# Minibinder mutations against a Saprospiraceae antibiotic biosynthesis monooxygenase

The target is an antibiotic biosynthesis monooxygenase from Saprospiraceae, or possibly one domain of it.

Target sequence: MIKRIVLMEMEPGREALFLDIFEGVKNQIRSRAGCIGLELLQSENEGKTILWTISMWQSEADLESYRTSDLFQKTWSAVKPLFSGKARAWTLNPIETLA

Starting binder sequence: SIKEQIEDLQNKVDALTDADPDYDELLKNGGKLKNPVRQKIFKKRAQLVKETKKEIKKLKKQQ

All structures and binding outcomes here are computational predictions, and none has been measured.

## Pro21Glu and Gln47Lys

The Pro21Glu/Gln47Lys candidate probably binds more strongly than the starting design, by prediction. Pro21, in the binder's second helix, only rests against target Ala89. Glu21 forms a salt bridge with target Arg88, lies against Trp90 and makes a backbone-to-backbone hydrogen bond with Ala89, plausibly helped by the amide hydrogen that proline lacks. Binder Ala19, Asp20 and Asp22 also gain polar contacts. Position 47 has no steady target contact, so Glu21 is the likelier contributor, though it is not tested alone. Both mutations carry forward into the baseline, the best design so far.

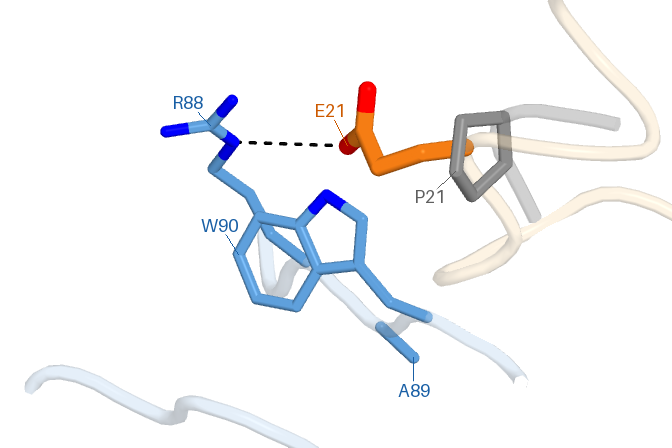
Pro21Glu beside target Arg88, Ala89 and Trp90, with the old side chain gray, the new one orange and target residues blue. These views use one predicted model apiece and draw its polar contacts as dashes; some don't hold up in repeat predictions, and the text doesn't count them.

## Glu21Tyr and Arg38Lys

The Glu21Tyr/Arg38Lys candidate is expected to bind about as well as the baseline. Lys38, in the third helix, preserves the salt bridge to target Glu60. Tyr21 only grazes target Ala89, and the polar contacts just gained by binder Ala19, Asp20 and Asp22 disappear. The contacts do not explain why these losses cost so little. The baseline stays.

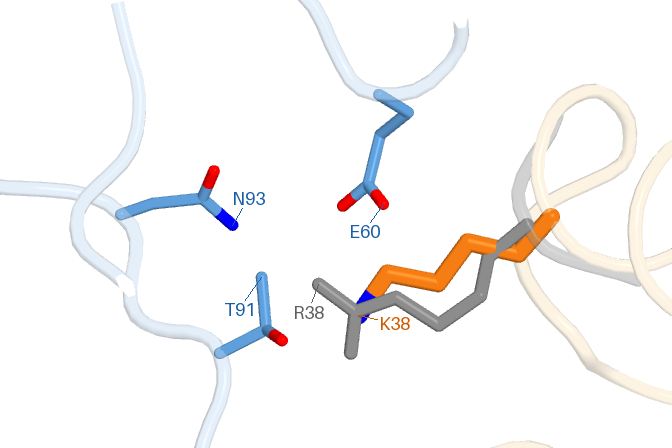
Arg38Lys with target Glu60, Thr91 and Asn93.

## Glu21Gln and Arg45Met

Flag on Glu21Gln/Arg45Met: possible large loss of predicted affinity. Gln21 gives up the salt bridge to target Arg88 and the backbone bond to Ala89. Met45, in the third helix, touches target Glu64 but cannot pair with its charge as Arg45 does. Binder residues 18 to 20 also lose polar contacts. Since the preceding candidate tolerates similar losses at position 21, suspicion falls on Met45.

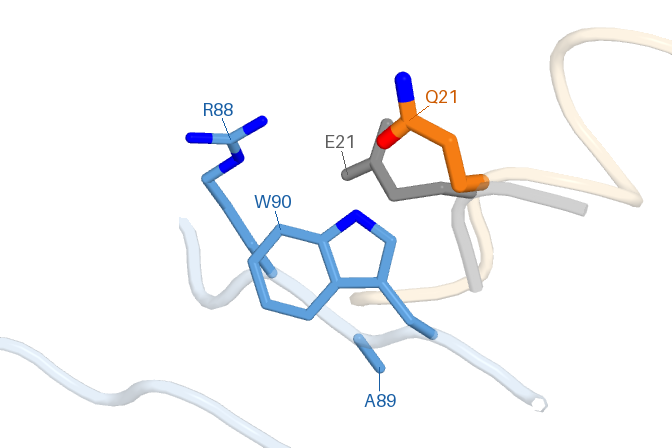
Glu21Gln with target Arg88, Ala89 and Trp90.

## Asp8His, Lys12Leu, Asp20Gln and Glu21Gln

This candidate is predicted to bind far less strongly, and it has no reliable bound structure. In the baseline, first-helix Asp8 and Lys12 touch target Gln73, loop residue Asp20 pairs with target Arg4 and Arg67, and Glu21 pairs with Arg88. Neutralizing neighboring acids that face arginines is a plausible cause, but the mutations cannot be separated.

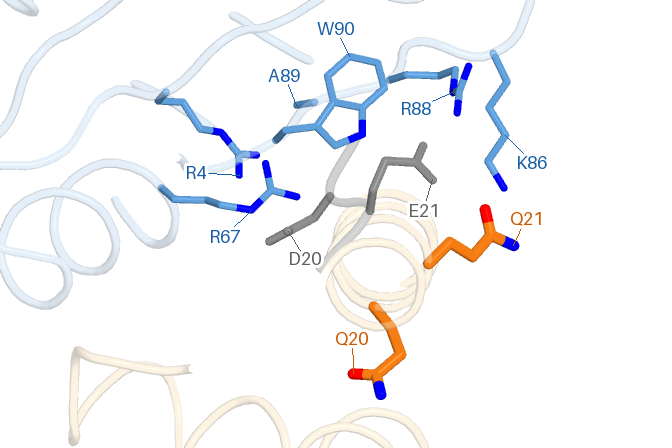
Glu21Gln and Asp20Gln, laid onto the baseline pose, near target Arg4, Arg67 and Arg88.

## Arg45Ser

The Arg45Ser candidate is expected to bind far less avidly than the baseline, and its placement on the target becomes uncertain. This single mutation shows that position 45 matters. Arginine's long, positive side chain reaches target Glu64, while serine is short and neutral. That salt bridge apparently outweighs any repulsion from nearby target Arg67.

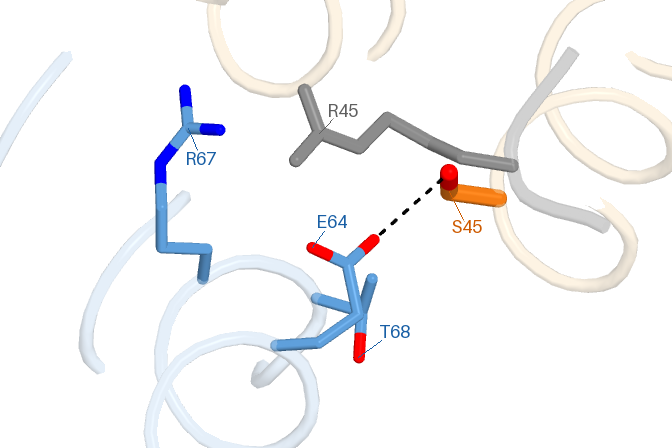
Arg45Ser with target Glu64, Arg67 and Thr68.

## Ala15Tyr

Flag on Ala15Tyr: possible loss of predicted affinity. Ala15, in the first helix, nestles against target Phe72, Gln73 and Trp76. Tyr15 keeps the backbone hydrogen bond to target Arg67 and reaches Thr68, but loses Trp76. Binder Asp8 and Lys12 also let go of target Gln73, and a new salt bridge from binder Asp22 to target Arg4 does not compensate. The ring seems too bulky for the helix to sit as before.

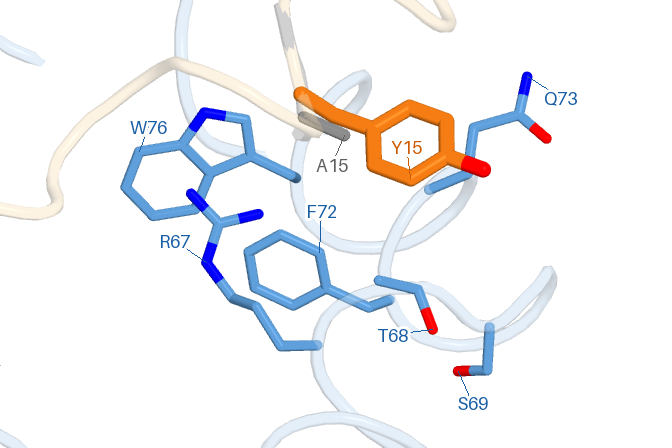
Ala15Tyr among target Arg67, Thr68, Phe72, Gln73 and Trp76.

## Asp8Phe, Lys12Leu, Asp14Asn and Glu21Lys

This candidate probably binds far less strongly, according to a prediction that finds no dependable binding arrangement. Asn14 removes the charge that pairs with target Lys80, and Lys21 puts a positive charge where the baseline meets target Arg88. Phe8 and Leu12 replace charged residues beside target Gln73 with hydrophobic ones. Any of these could contribute.

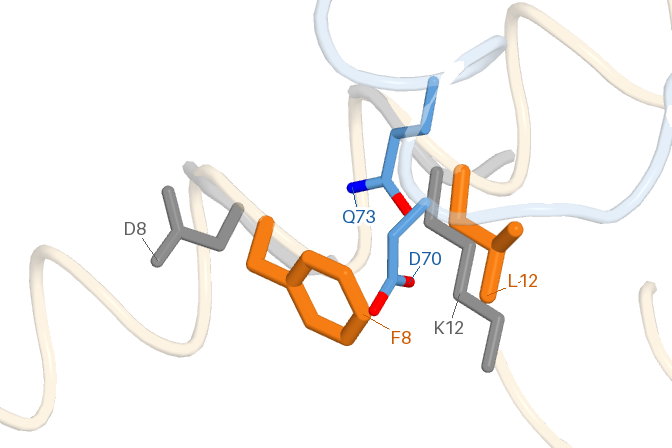
Asp8Phe and Lys12Leu, laid onto the baseline pose, near target Asp70 and Gln73.

## Lys12Phe, Ala15Gly, Asp22Phe and Arg45His

This candidate is expected to bind far less avidly than the baseline, with no trustworthy model of the complex. His45 is shorter than arginine and mostly neutral, so it is a poor partner for target Glu64. Gly15 removes the methyl group facing the target's aromatic residues and may loosen the helix. Phe22 cannot reproduce the side-chain hydrogen bond from Asp22 to the backbone of target Thr91, and Phe12 adds bulk near target Gln73. No single cause is isolated.

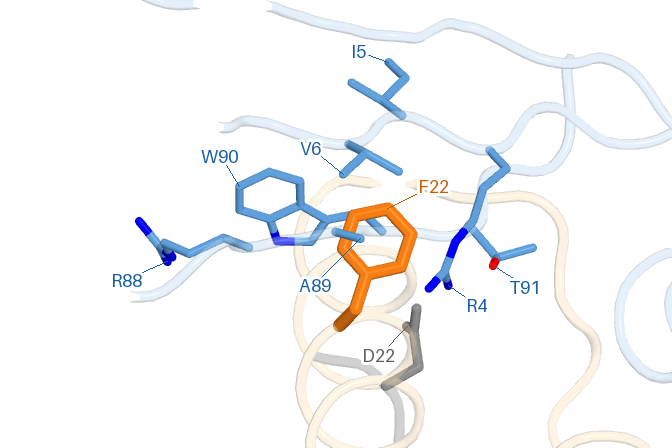
Asp22Phe, laid onto the baseline pose, near target Arg4, Trp90 and Thr91.

## Gln39Glu

Flag on Gln39Glu: possible gain in predicted affinity. Neither side chain at this third-helix position touches the target steadily, so direct contacts do not explain the result. An effect on the binder's own helix or overall charge is conceivable. Glu39 joins the baseline, in which binder Asp22 now also pairs with target Arg4.

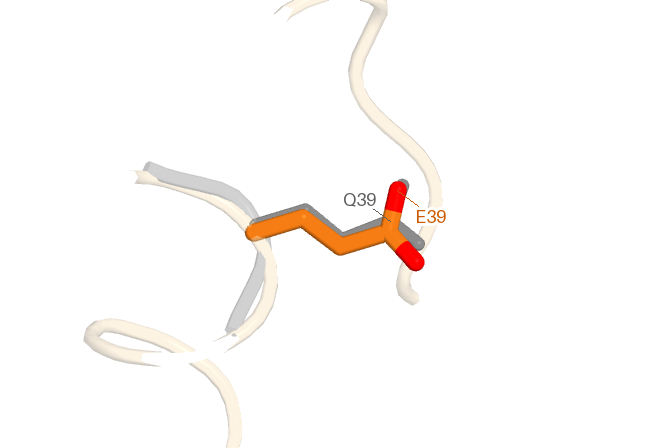
Gln39Glu, with no target residue close enough to be drawn.

## Glu21Ile and Arg45Tyr

The Glu21Ile/Arg45Tyr candidate is predicted to bind far less strongly. Ile21 retains the backbone bond to target Ala89 and contact with Trp90, but loses Arg88. Tyr45 lies against target Glu64 and Thr68 without a salt bridge. The binder's first helix also sheds contacts, although a few appear elsewhere. Surface contact seems a poor substitute for these charge pairs.

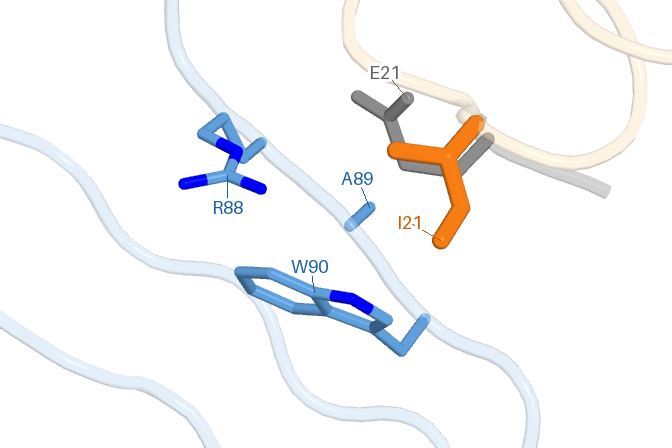
Glu21Ile with target Arg88, Ala89 and Trp90.

## Asp14Tyr, Asp18Asn, Asp20Asn and Val37Met

This candidate is expected to bind far less avidly than the baseline, and no convincing complex emerges. It strips the charges with which binder Asp14 and Asp18 meet target Lys80, and Asp20 meets target Arg4 and Arg67. Val37 only skims target Glu60, so the lost acids are likelier culprits than Met37.

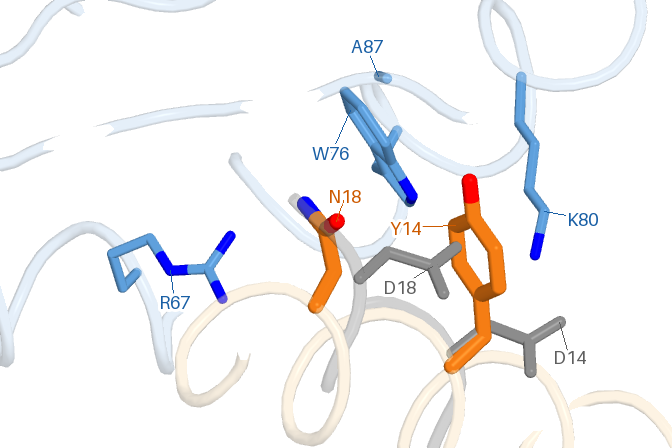
Asp18Asn and Asp14Tyr, laid onto the baseline pose, near target Arg67, Trp76 and Lys80.

## Asp18Glu and Asp22Tyr

Flag on Asp18Glu/Asp22Tyr: possible large loss of predicted affinity. In the loop, Glu18 retains the aspartate's hydrogen bonds to target Arg67 and Trp76 and its salt bridge to Lys80. Tyr22 merely leans on target Thr91, losing both the bond to its backbone and the salt bridge to Arg4. Binder Glu21 also packs less closely with target Arg88. The contacts point toward position 22, though a cost from the longer Glu18 remains possible.

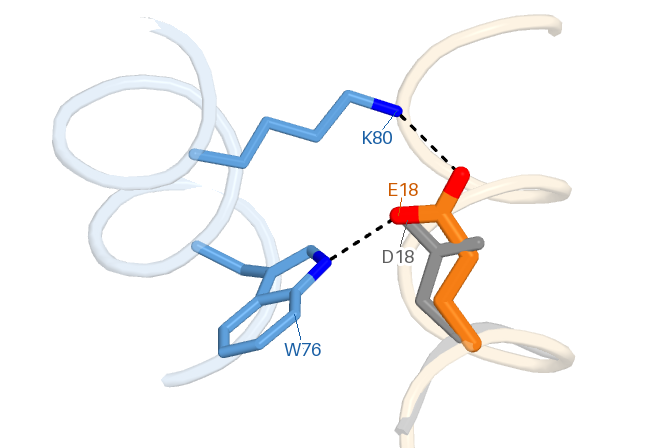
Asp18Glu with target Trp76 and Lys80.

## Asp14Glu, Leu16Glu, Asp22Leu and Arg45Lys

This candidate probably binds far less strongly, and the prediction cannot place it reliably. Glu14 and Lys45 keep their charges but alter their reach toward target Lys80 and Glu64. Glu16 puts an acid where leucine lies against target Thr68, and Leu22 removes the acid serving target Arg4 and Thr91. With these changes combined, whether lysine can stand in for Arg45 remains open.

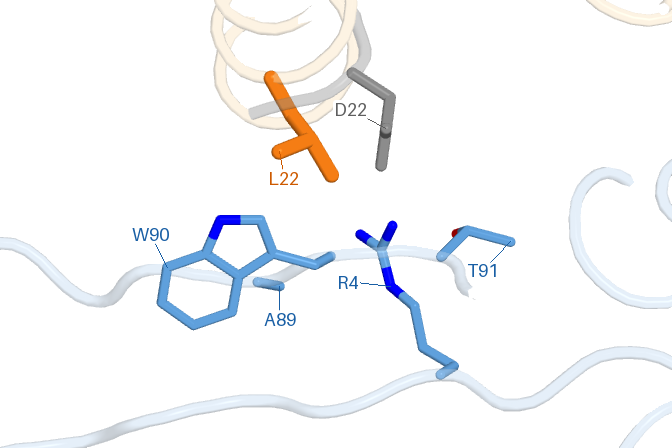
Asp22Leu, laid onto the baseline pose, near target Arg4, Ala89, Trp90 and Thr91.

## Arg38Glu

The Arg38Glu candidate is expected to bind far less avidly than the baseline. Arg38 forms a salt bridge with target Glu60 and touches Thr91. Glu38 loses both and sets a negative charge against Glu60. Together with the earlier tolerance of lysine, this single mutation suggests that position 38 needs a positive charge.

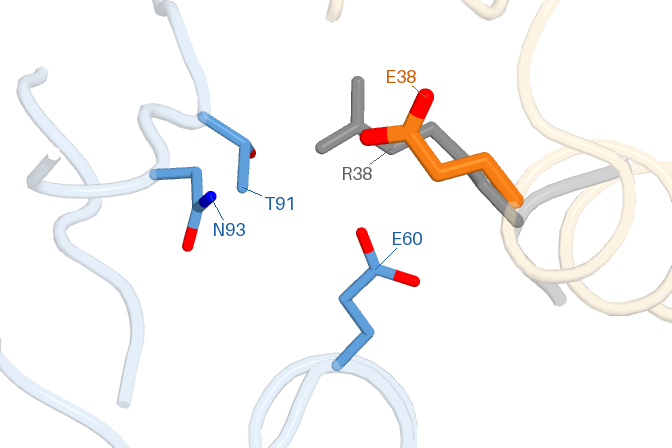
Arg38Glu with target Glu60, Thr91 and Asn93.

## Asn11Gln, Ala15Phe, Ala19Tyr and Ile41Tyr

Flag on this combination: possible large loss of predicted affinity, with the binding geometry unresolved. Aromatic rings replace binder Ala15 and Ala19, which both sit against target Trp76, and Ile41, which meets target Glu60, Ala61 and Glu64. Gln11 lengthens a side chain beside target Ser77. Crowding is a reasonable inference, consistent with Ala15Tyr, but it cannot be pinned on one position.

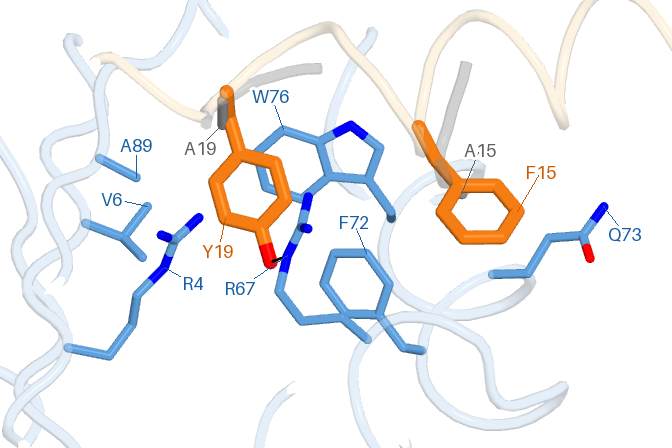
Ala19Tyr and Ala15Phe with target Arg4, Arg67, Phe72 and Trp76.

## Lys12Arg and Asp20Ile

The Lys12Arg/Asp20Ile candidate is predicted to bind far less strongly. Arg12 keeps contact with target Gln73 and adds a hydrogen bond to it. Ile20, however, loses the salt bridges to target Arg4 and Arg67 and only brushes the latter. A hydrophobic group in place of an acid between arginines is the likelier cause.

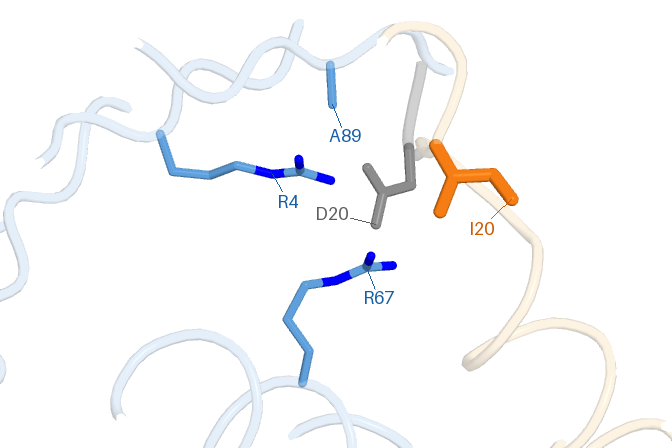
Asp20Ile with target Arg4, Arg67 and Ala89.

## Asp18His and Glu21Tyr

The Asp18His/Glu21Tyr candidate is expected to bind far less avidly than the baseline. His18 hydrogen-bonds to target Arg4 and Arg67 and touches Phe72 and Trp76, but loses the Lys80 salt bridge. Tyr21 trades the salt bridge with target Arg88 for a hydrogen bond. Binder Ala19 shifts away from target Arg4 and Trp76, and Asp22 loses its bond to target Thr91. Because Tyr21 is tolerated in an earlier pairing, His18 is the stronger suspect.

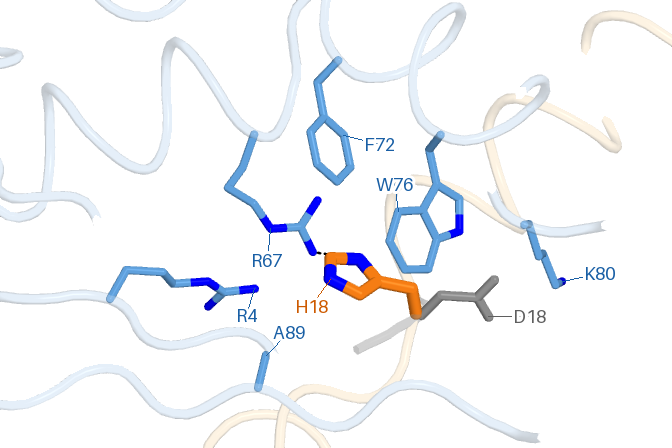
Asp18His with target Arg4, Arg67, Phe72, Trp76 and Lys80.

## Gln5Glu, Leu26Phe, Ile41Leu and Ala46Glu

Flag on this combination: possible gain in predicted affinity. Only position 41 touches the target steadily, and leucine meets target Glu60, Ala61 and Glu64 just as isoleucine does. Nearby, binder Arg38, Phe42 and Arg45 gain packing with target Glu60, Glu64 and Thr68, respectively. The third helix may be seated more snugly, but no single mutation can take the credit. All four enter the baseline.

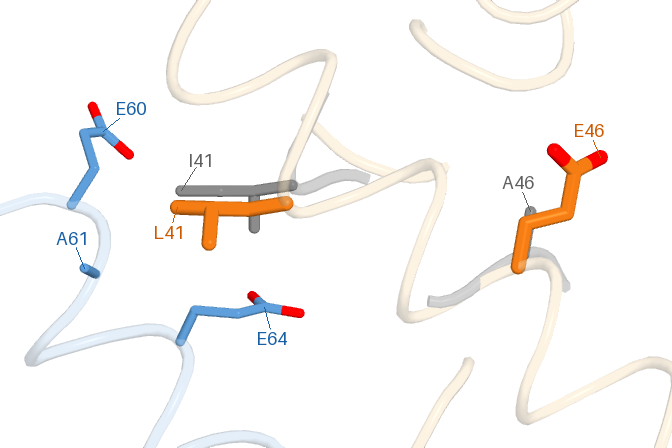
Ile41Leu and Ala46Glu with target Glu60, Ala61 and Glu64.

## Glu21Pro, Glu25Ala, Arg38Lys and Leu41Ile

This candidate probably binds less strongly, by prediction. Pro21 retains only its packing with target Ala89, and binder Asp20 and Asp22 lose their salt bridges to target Arg4. Lys38 still pairs with target Glu60 but misses Thr91, while Ile41 loses target Ala61. Position 25 has no steady target contact. The decline fits the undoing of earlier gains, and the baseline stays.

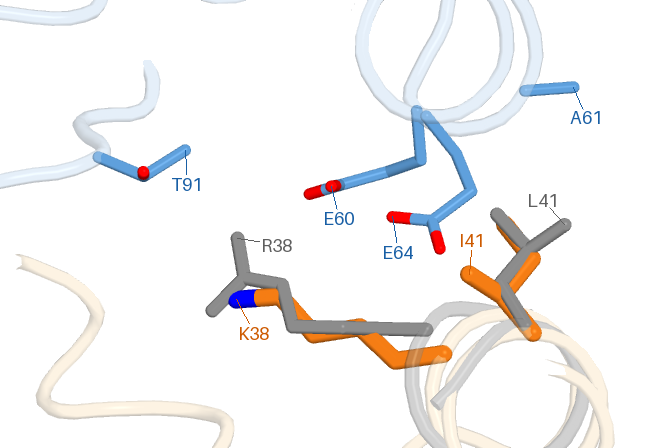
Leu41Ile and Arg38Lys with target Glu60, Ala61, Glu64 and Thr91.

## The best design and what the target wants

The best design carries Gln5Glu, Pro21Glu, Leu26Phe, Gln39Glu, Ile41Leu, Ala46Glu and Gln47Lys. It is predicted to bind far more strongly than the starting design, with a confidently modelled interface.

Final sequence: SIKEEIEDLQNKVDALTDADEDYDEFLKNGGKLKNPVREKLFKKREKLVKETKKEIKKLKKQQ

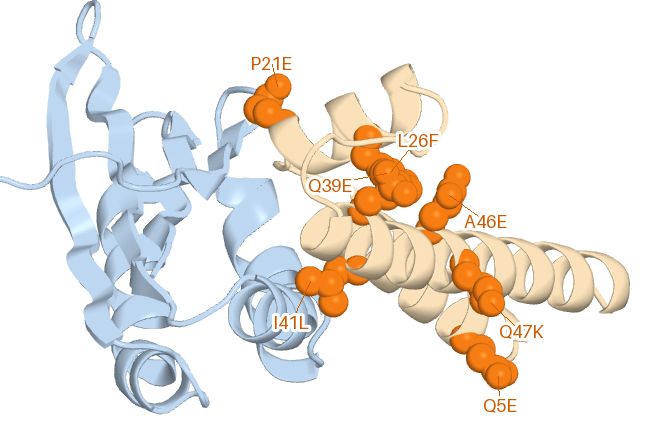
The final complex, with the target pale blue, the binder pale orange and side chains that differ from the start as orange spheres.

The predictions favor a binder with two oppositely charged patches. An acidic stretch faces the target's basic residues: binder Asp14 and Asp18 meet target Lys80, Asp20 and Asp22 meet target Arg4, and Glu21 meets target Arg88. Backbone hydrogen bonds to target Arg67, Ala89 and Thr91 add to these pairs. Most of the evidence for the acids comes from combined mutations, and Glu21 can be replaced in at least one setting.

On the third helix, the predictions favor positive side chains, with binder Arg38 facing target Glu60 and Arg45 facing target Glu64. Single mutations support both positions. Between them, an aliphatic residue at position 41 suits the surface around target Ala61, with leucine in the best design. Small side chains are favored at binder position 15, and probably 19, where alanines fit against target Trp76.

The changes to avoid, on these predictions, are removing the charge at position 45, reversing it at 38, neutralizing the acidic stretch and putting rings in place of those alanines. New packing or hydrogen bonds generally fail to repay a lost salt bridge here.